# Reshaping a minibinder against a bacterial glycosyltransferase

The target, a bacterial glycosyltransferase or one domain of it: MILVTVGTQFGFDRLIQWMDEWAAVHPDVDVFAQIGDGDFKPAHMRWTREISPMDFPSVISAASAIVSHAGMGTIISANLSSKTIIIVPRRAGLGEHRNEHQLATARRFSDLPGCRVAETQKQLDTHLASLDSSISASMGAAAGDLSQKIFEFLEREPSA

The starting binder, 83 residues long: SKEEFNQFIKEILDYLEKKREKGEIDEEDEDLVGFLLLQAAFGDVTDENKRRILKLMKAVMAKNKKLKKRYKELVKVVEKKLQ

A model of the two together, with the target as the first chain:
Amino acid sequence: MILVTVGTQFGFDRLIQWMDEWAAVHPDVDVFAQIGDGDFKPAHMRWTREISPMDFPSVISAASAIVSHAGMGTIISANLSSKTIIIVPRRAGLGEHRNEHQLATARRFSDLPGCRVAETQKQLDTHLASLDSSISASMGAAAGDLSQKIFEFLEREPSA
Amino acid sequence: SKEEFNQFIKEILDYLEKKREKGEIDEEDEDLVGFLLLQAAFGDVTDENKRRILKLMKAVMAKNKKLKKRYKELVKVVEKKLQ
């Protein structure tokens, strides 16, 4: 099952539309999307508005891969669970966010094992096509390696 | 190791507590607070770090009704583990 998440604050219709279009041409793949407050309702994948925090560990464990907005908590959770995550950052130029902080976050995590960044629909489709079984993504960073990488990002402010 | 993981948790807490003191917690930082609460509930987190996570989450929830509704049950789980 591919899990799609958009976070808890805002909808992310562009990501949900891209994944619905992908699911339409891959009917054999189970896709489950948390769409938040978005207006677009998928036609070709299962969806819910929110996933309870109590259920989140089980949902992550059941996922073979994750497609998500650039939320740092979600990125860390995916990596700790040895799940491949494809990150689609919200864009200020599209009115999805006040600034390009998500783009900066996505690019900072782009070299983390199991993390991939898609800034376009074509890049997203490419990353989805290159997914091996989620089990081969057992490149699982040890918690210490993840800690080192994330600490470096948290303590190193982006250049102003 | 458990020590390394809890040091990692501590550093995220340090970062978020500084941002909260400045009134600069944004929606992306809130996602990270949610992650910490999940770790306090289900992960291998020390009681010291659980207490800090609870304090932080309650402060953030006081300013955000949506987060309060979303995380109220999980806060109770963490509180029960500290009893």

Binder helix 1 lies along target S147, I150 and L154. Helix 2 runs from polar surroundings near target Q9 and H101, across nonpolar target M72, I76 and L80, to a patch formed by target P53, M54 and P57, which helix 4 also meets. All structures and binding changes here come from computation, not from experiment.

## Helix 1 and the middle of the site

What does E11->I + D31->E do? Binder E11 grazes target F151, and binder D31 hydrogen-bonds to the backbone of target G73.

Result: The mutant is predicted to be neutral, so the starting design remains the current lead. I11 rests against target F151 and E31 bonds to the backbone of target T8, but binder L38 leaves target P57. Gains and losses may cancel.

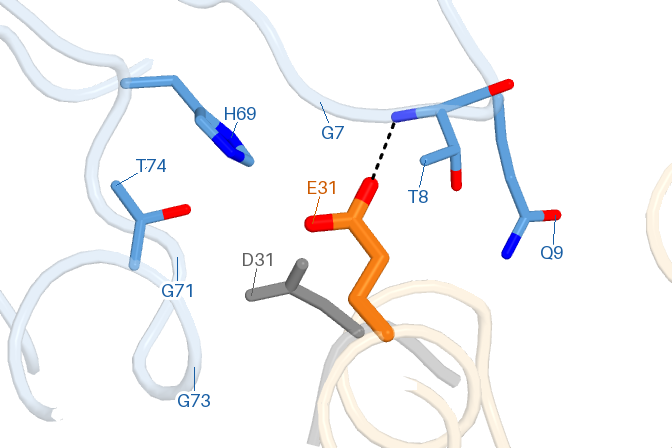
D31->E near target T8, Q9 and G73, with the old side chain gray, the new one orange and target residues blue. Only one of the repeated predictions is pictured each time, with dashes for its possible hydrogen bonds; only those that persist from model to model count as bonds in the text.

How does F8->Y + L32->Q fare? Binder F8 sits against target I76, S147 and I150, and binder L32 against target M72.

Result: It comes out far behind in the prediction and is dropped. Y8 loses target I76 and binder F35 loses target L80, while Q32 stays on target M72. Both replacements bring polar groups to a largely nonpolar surface, where shedding water is probably costly.

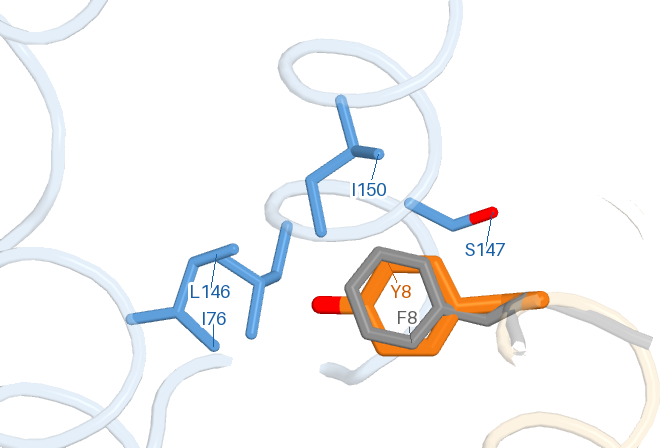
F8->Y beside target I76, L146, S147 and I150.

## Around the target's P53 patch

What follows from F42->V + R70->K? Binder F42 covers target M54 and P57. Binder R70 lies on target T8 and P53 and hydrogen-bonds to the backbone of target I51.

Result: The pair is predicted to impair binding and is not kept. V42 has no lasting contact, and K70 trades the bond to target I51 for one to target T8. Binder L38 and L74 also lose contacts with the patch, so thinner coverage is a likely cause.

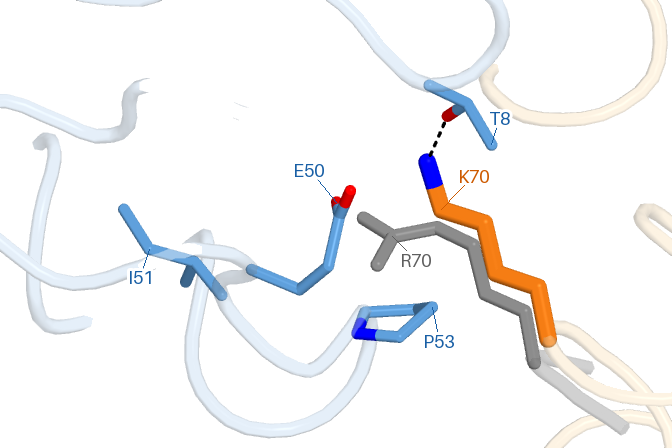
R70->K with target T8, E50, I51 and P53.

And D31->E + L38->I? Binder D31 bonds to the backbone of target G73, while binder L38 touches target P53 and P57.

Result: This mutant is predicted to be beneficial and becomes the current lead. I38 keeps both prolines and adds target F56, whereas E31 only brushes the region around target T8. Isoleucine's branching may fit the patch better, though that replacement is never tried alone.

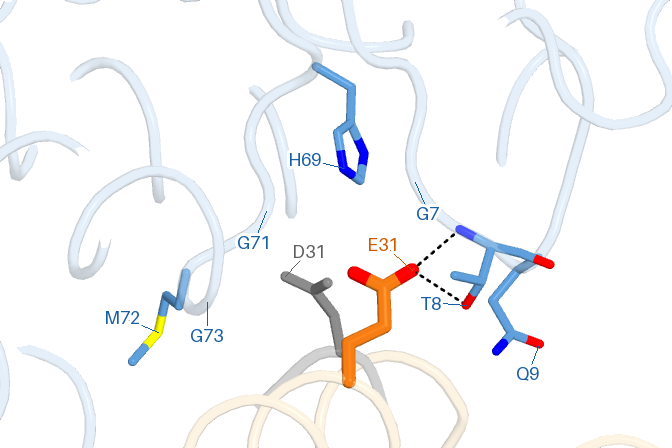
D31->E among target G7, T8, H69 and G71.

What happens with F8->I + R70->Y? Binder F8 now touches target I76, L146, S147 and I150. Binder R70 has a salt bridge to target E50 alongside its earlier contacts.

Result: The mutant comes out ahead in the prediction, and both replacements carry forward. Y70 lies against target T8, I51 and P53, keeping the backbone bond without the salt bridge. I8 retains only target S147, although binder F5 now reaches target L80. A ring against proline plausibly outweighs the losses.

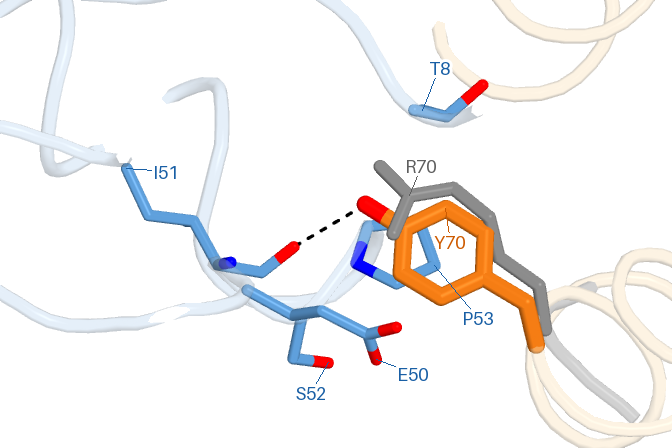
R70->Y with target T8, E50, I51 and P53.

Where does I12->L + Y70->M land? Binder I12 touches target I150, and binder Y70 spans target T8, I51 and P53.

Result: It is predicted to be neutral, and the current lead stands. L12 keeps target I150, while M70 keeps target T8 and P53 but gives up the backbone bond. Nonpolar coverage may matter more here than that bond.

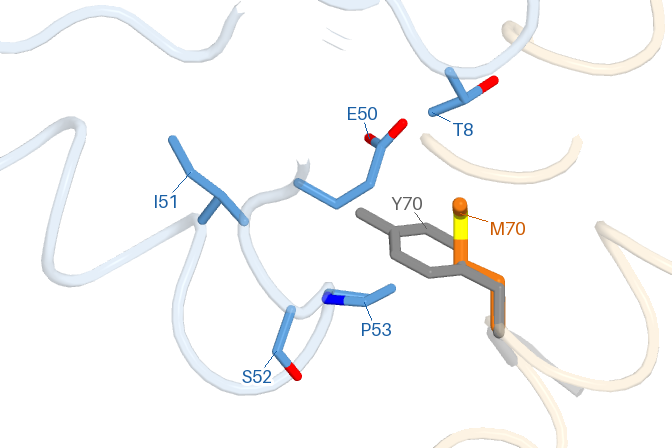
Y70->M beside target T8, I51 and P53.

## Helix 1 and the polar rim

What should we expect of I8->M + E11->I? Binder I8 touches only target S147, and binder E11 skims target S147, F151 and L154.

Result: The pair is predicted to improve binding and becomes the current lead. M8 reaches target I76, L146, S147 and I150, and its backbone hydrogen-bonds to that serine. I11 settles against target S147 and F151. Flexible methionine probably fills this space better than isoleucine, though both replacements may contribute.

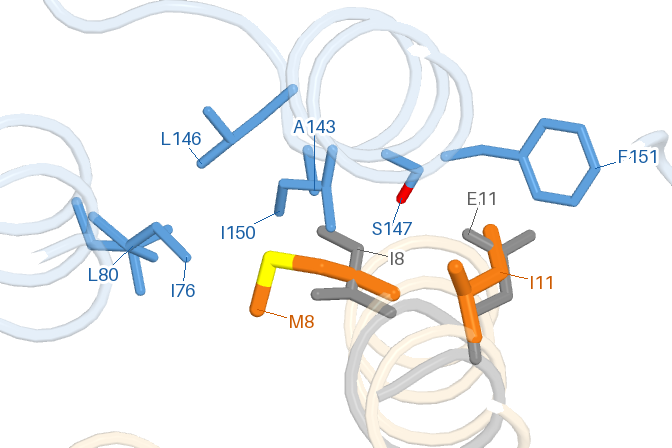
I8->M + E11->I against target I76, L146, S147, I150 and F151.

How about K18->Q + K66->H? Binder K18 has no stable target partner, while binder K66 forms a salt bridge with target D37.

Result: The prediction is about level, so neither is kept. Q18 stays unengaged, and H66 hydrogen-bonds to target E50 and the backbone of target T8. One polar arrangement seems to substitute for another.

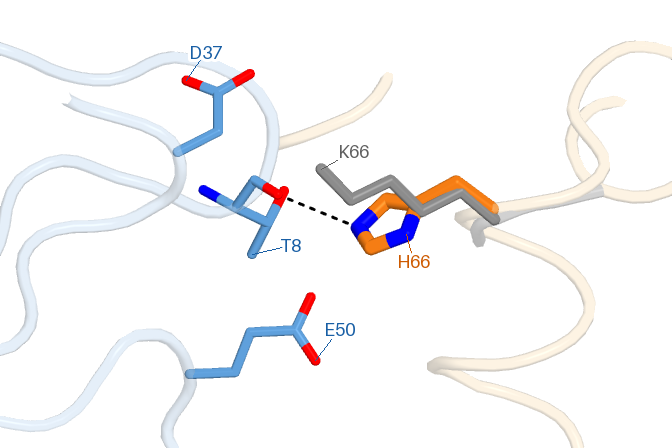
K66->H with target T8, D37 and E50.

What does E31->G + N64->S do? Binder E31 now lies against target G7 and T8, with hydrogen bonds to target T8 and Q9. Binder N64 also bonds to target Q9.

Result: The mutant is predicted to be neutral, leaving the current lead in place. Neither new residue holds a contact. Those hydrogen bonds may be worth little more than the bonds to water they displace.

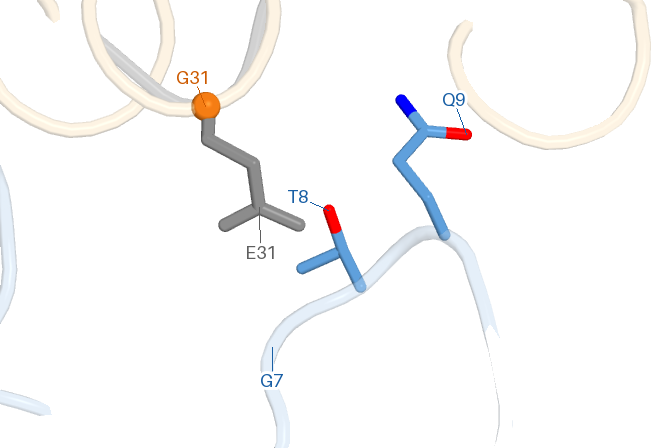
E31->G beside target G7, T8 and Q9.

And Q7->E + E28->D? Binder Q7 grazes target S147, and binder E28 hydrogen-bonds to target H97 and Q102.

Result: Predicted binding hardly moves, and the pair is set aside. E7 has no lasting contact, while the shorter D28 bonds to target H97 and touches target H101. Binder E27 loses a salt bridge to target R98, so this rim appears forgiving.

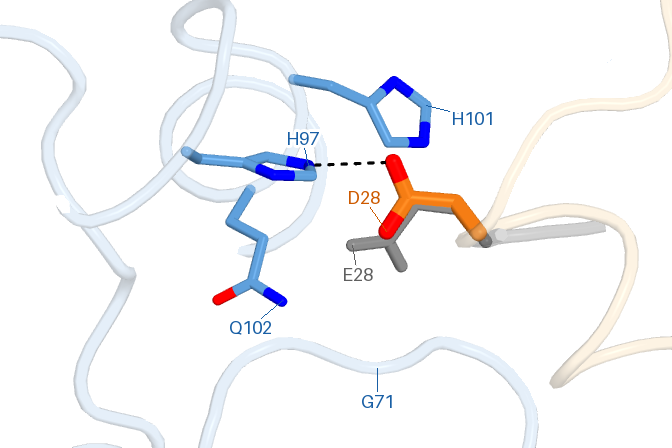
E28->D near target H97, H101 and Q102.

## The nonpolar face around target M72 and I76

What comes of L32->A + L74->H? Binder L32 rests on target M72, and binder L74 on target P53 and M54.

Result: The mutant is predicted to be strongly deleterious and is discarded. A32 scarcely reaches target M72. H74 keeps both partners and bonds to their backbones, but binder I38 loses target F56. Lost packing, a polar ring on a nonpolar patch, or both could be responsible.

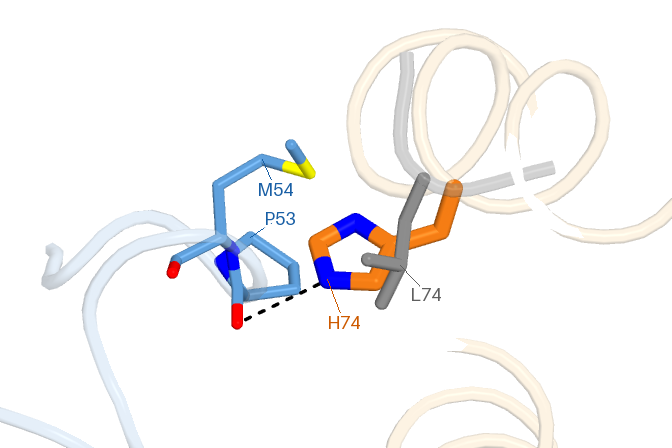
L74->H against target P53 and M54.

How does E30->R + F35->V compare? Binder E30 hydrogen-bonds to target Q9, and binder F35 spreads over target G73, I76, S77 and L80.

Result: It comes out behind in the prediction, so the current lead stays. R30 finds no stable partner, and V35 touches only target G73. Valine is probably too small to cover this helix, though the charge reversal may also count.

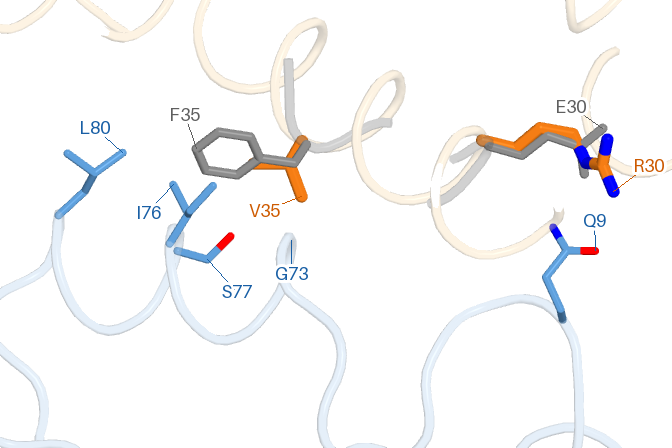
E30->R + F35->V with target Q9, G73, I76, S77 and L80.

What about M8->F + Y71->F? Binder M8 contacts target I76, L146, S147 and I150, and binder Y71 leans on target P53.

Result: The pair is predicted to impair binding and is dropped. F71 still touches target P53, but F8 keeps only target I76 and I150, and binder I12 loses target I150. The rigid ring may fit less well than methionine, although removing the tyrosine hydroxyl could also matter.

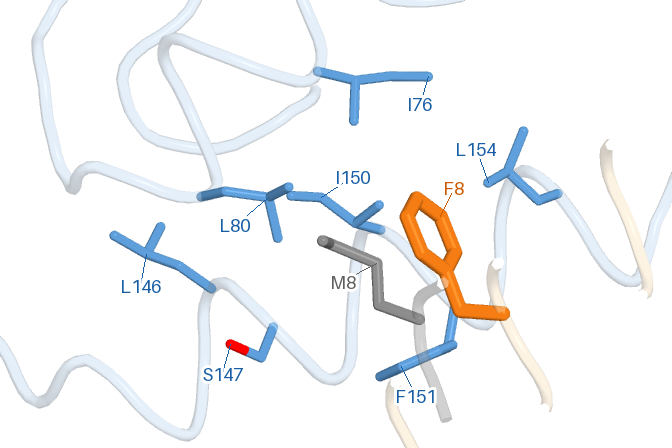
M8->F among target I76, L146, S147 and I150.

## The flanks and the centre

What does K18->M + E73->D change? Binder K18 makes no lasting target contact, and binder E73 just brushes target M54.

Result: It is predicted to be neutral and is not adopted. Neither new residue engages the target, which likely explains the indifference.

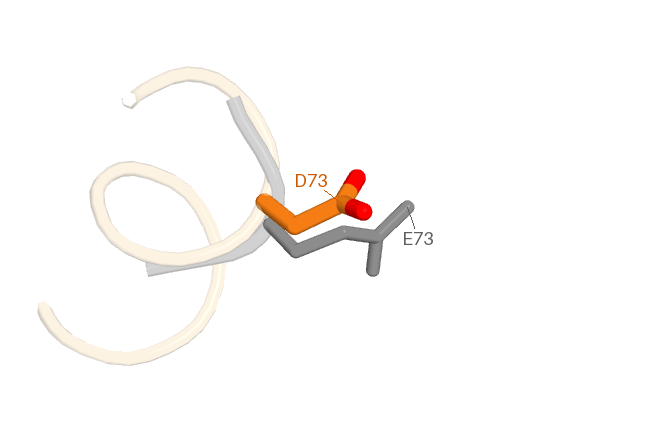
E73->D, with no target residue close enough to be drawn.

Where does Y15->Q + E27->W fall? Binder Y15 touches target L154. Binder E27 lies on target Q9 and F10 and pairs with target R98.

Result: It comes out about even in the prediction, and the current lead holds. Q15 keeps target L154. W27 gives up the salt bridge but adds target H69, R90 and H97. The contacts do not explain why this wider reach brings no gain.

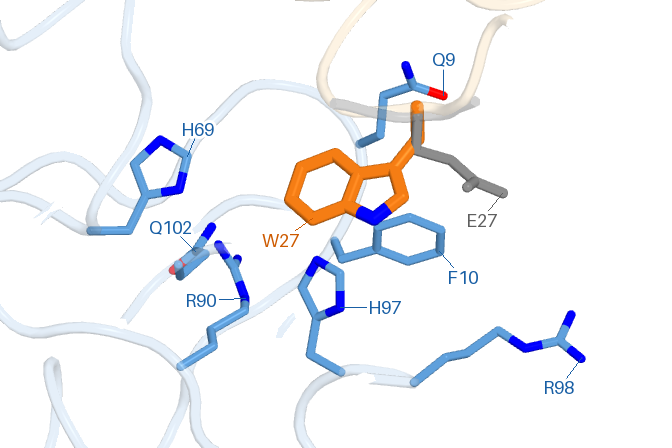
E27->W with target Q9, F10, H69, R90, H97 and R98.

What happens with L32->Q + Y71->A? Binder L32 sits on target M72, and binder Y71 on target P53.

Result: The mutant is predicted to impair binding greatly and is rejected. Q32 still meets target M72, but A71 loses contact, and binder Y70 loses its bond to target I51. Every mutant replacing binder L32 falls far behind, suggesting that its nonpolar bulk matters, though a second replacement is always present.

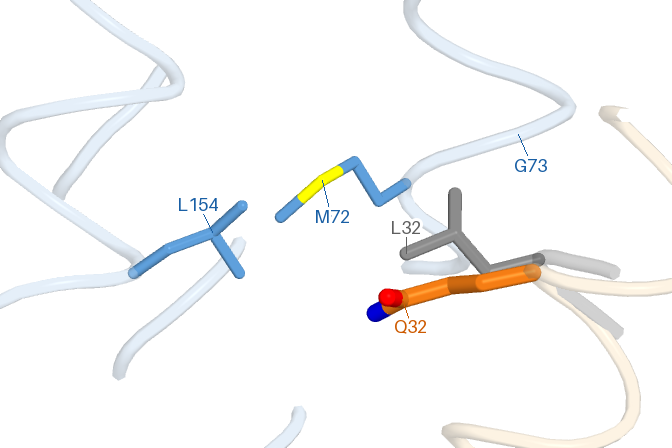
L32->Q near target M72, G73 and L154.

## What this target wants

The best design carries F8->M + E11->I + D31->E + L38->I + R70->Y. It comes out far ahead of the start in the prediction, with a confidently modelled interface.

Its sequence: SKEEFNQMIKIILDYLEKKREKGEIDEEDEELVGFLLIQAAFGDVTDENKRRILKLMKAVMAKNKKLKKYYKELVKVVEKKLQ

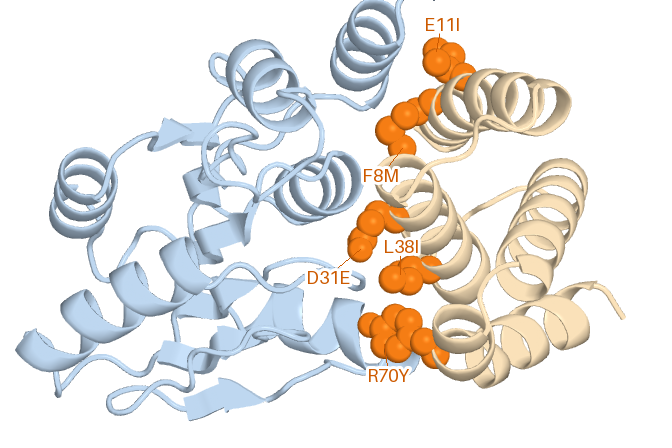
The whole final complex, with the target pale blue, the binder pale orange and side chains that differ from the start as orange spheres.

The predictions favor well-fitted nonpolar coverage. On binder helix 1, that means flexible M8 between target I76 and I150, together with I11 on target F151. On helix 2, it means L32 on target M72 and aromatic F35 across target I76 and L80. Around target P53 and M54, they favor binder I38, F42, Y71 and L74, with tyrosine or methionine at position 70.

Binder positions 27, 28, 31, 64 and 66 tolerate the replacements tried, so their polar contacts appear negotiable. Because replacements come in pairs, each position's share remains an inference. Overall, the predictions argue against trimming the large side chains at binder positions 32, 35, 42 and 71, or adding polar groups at 8, 32 and 74.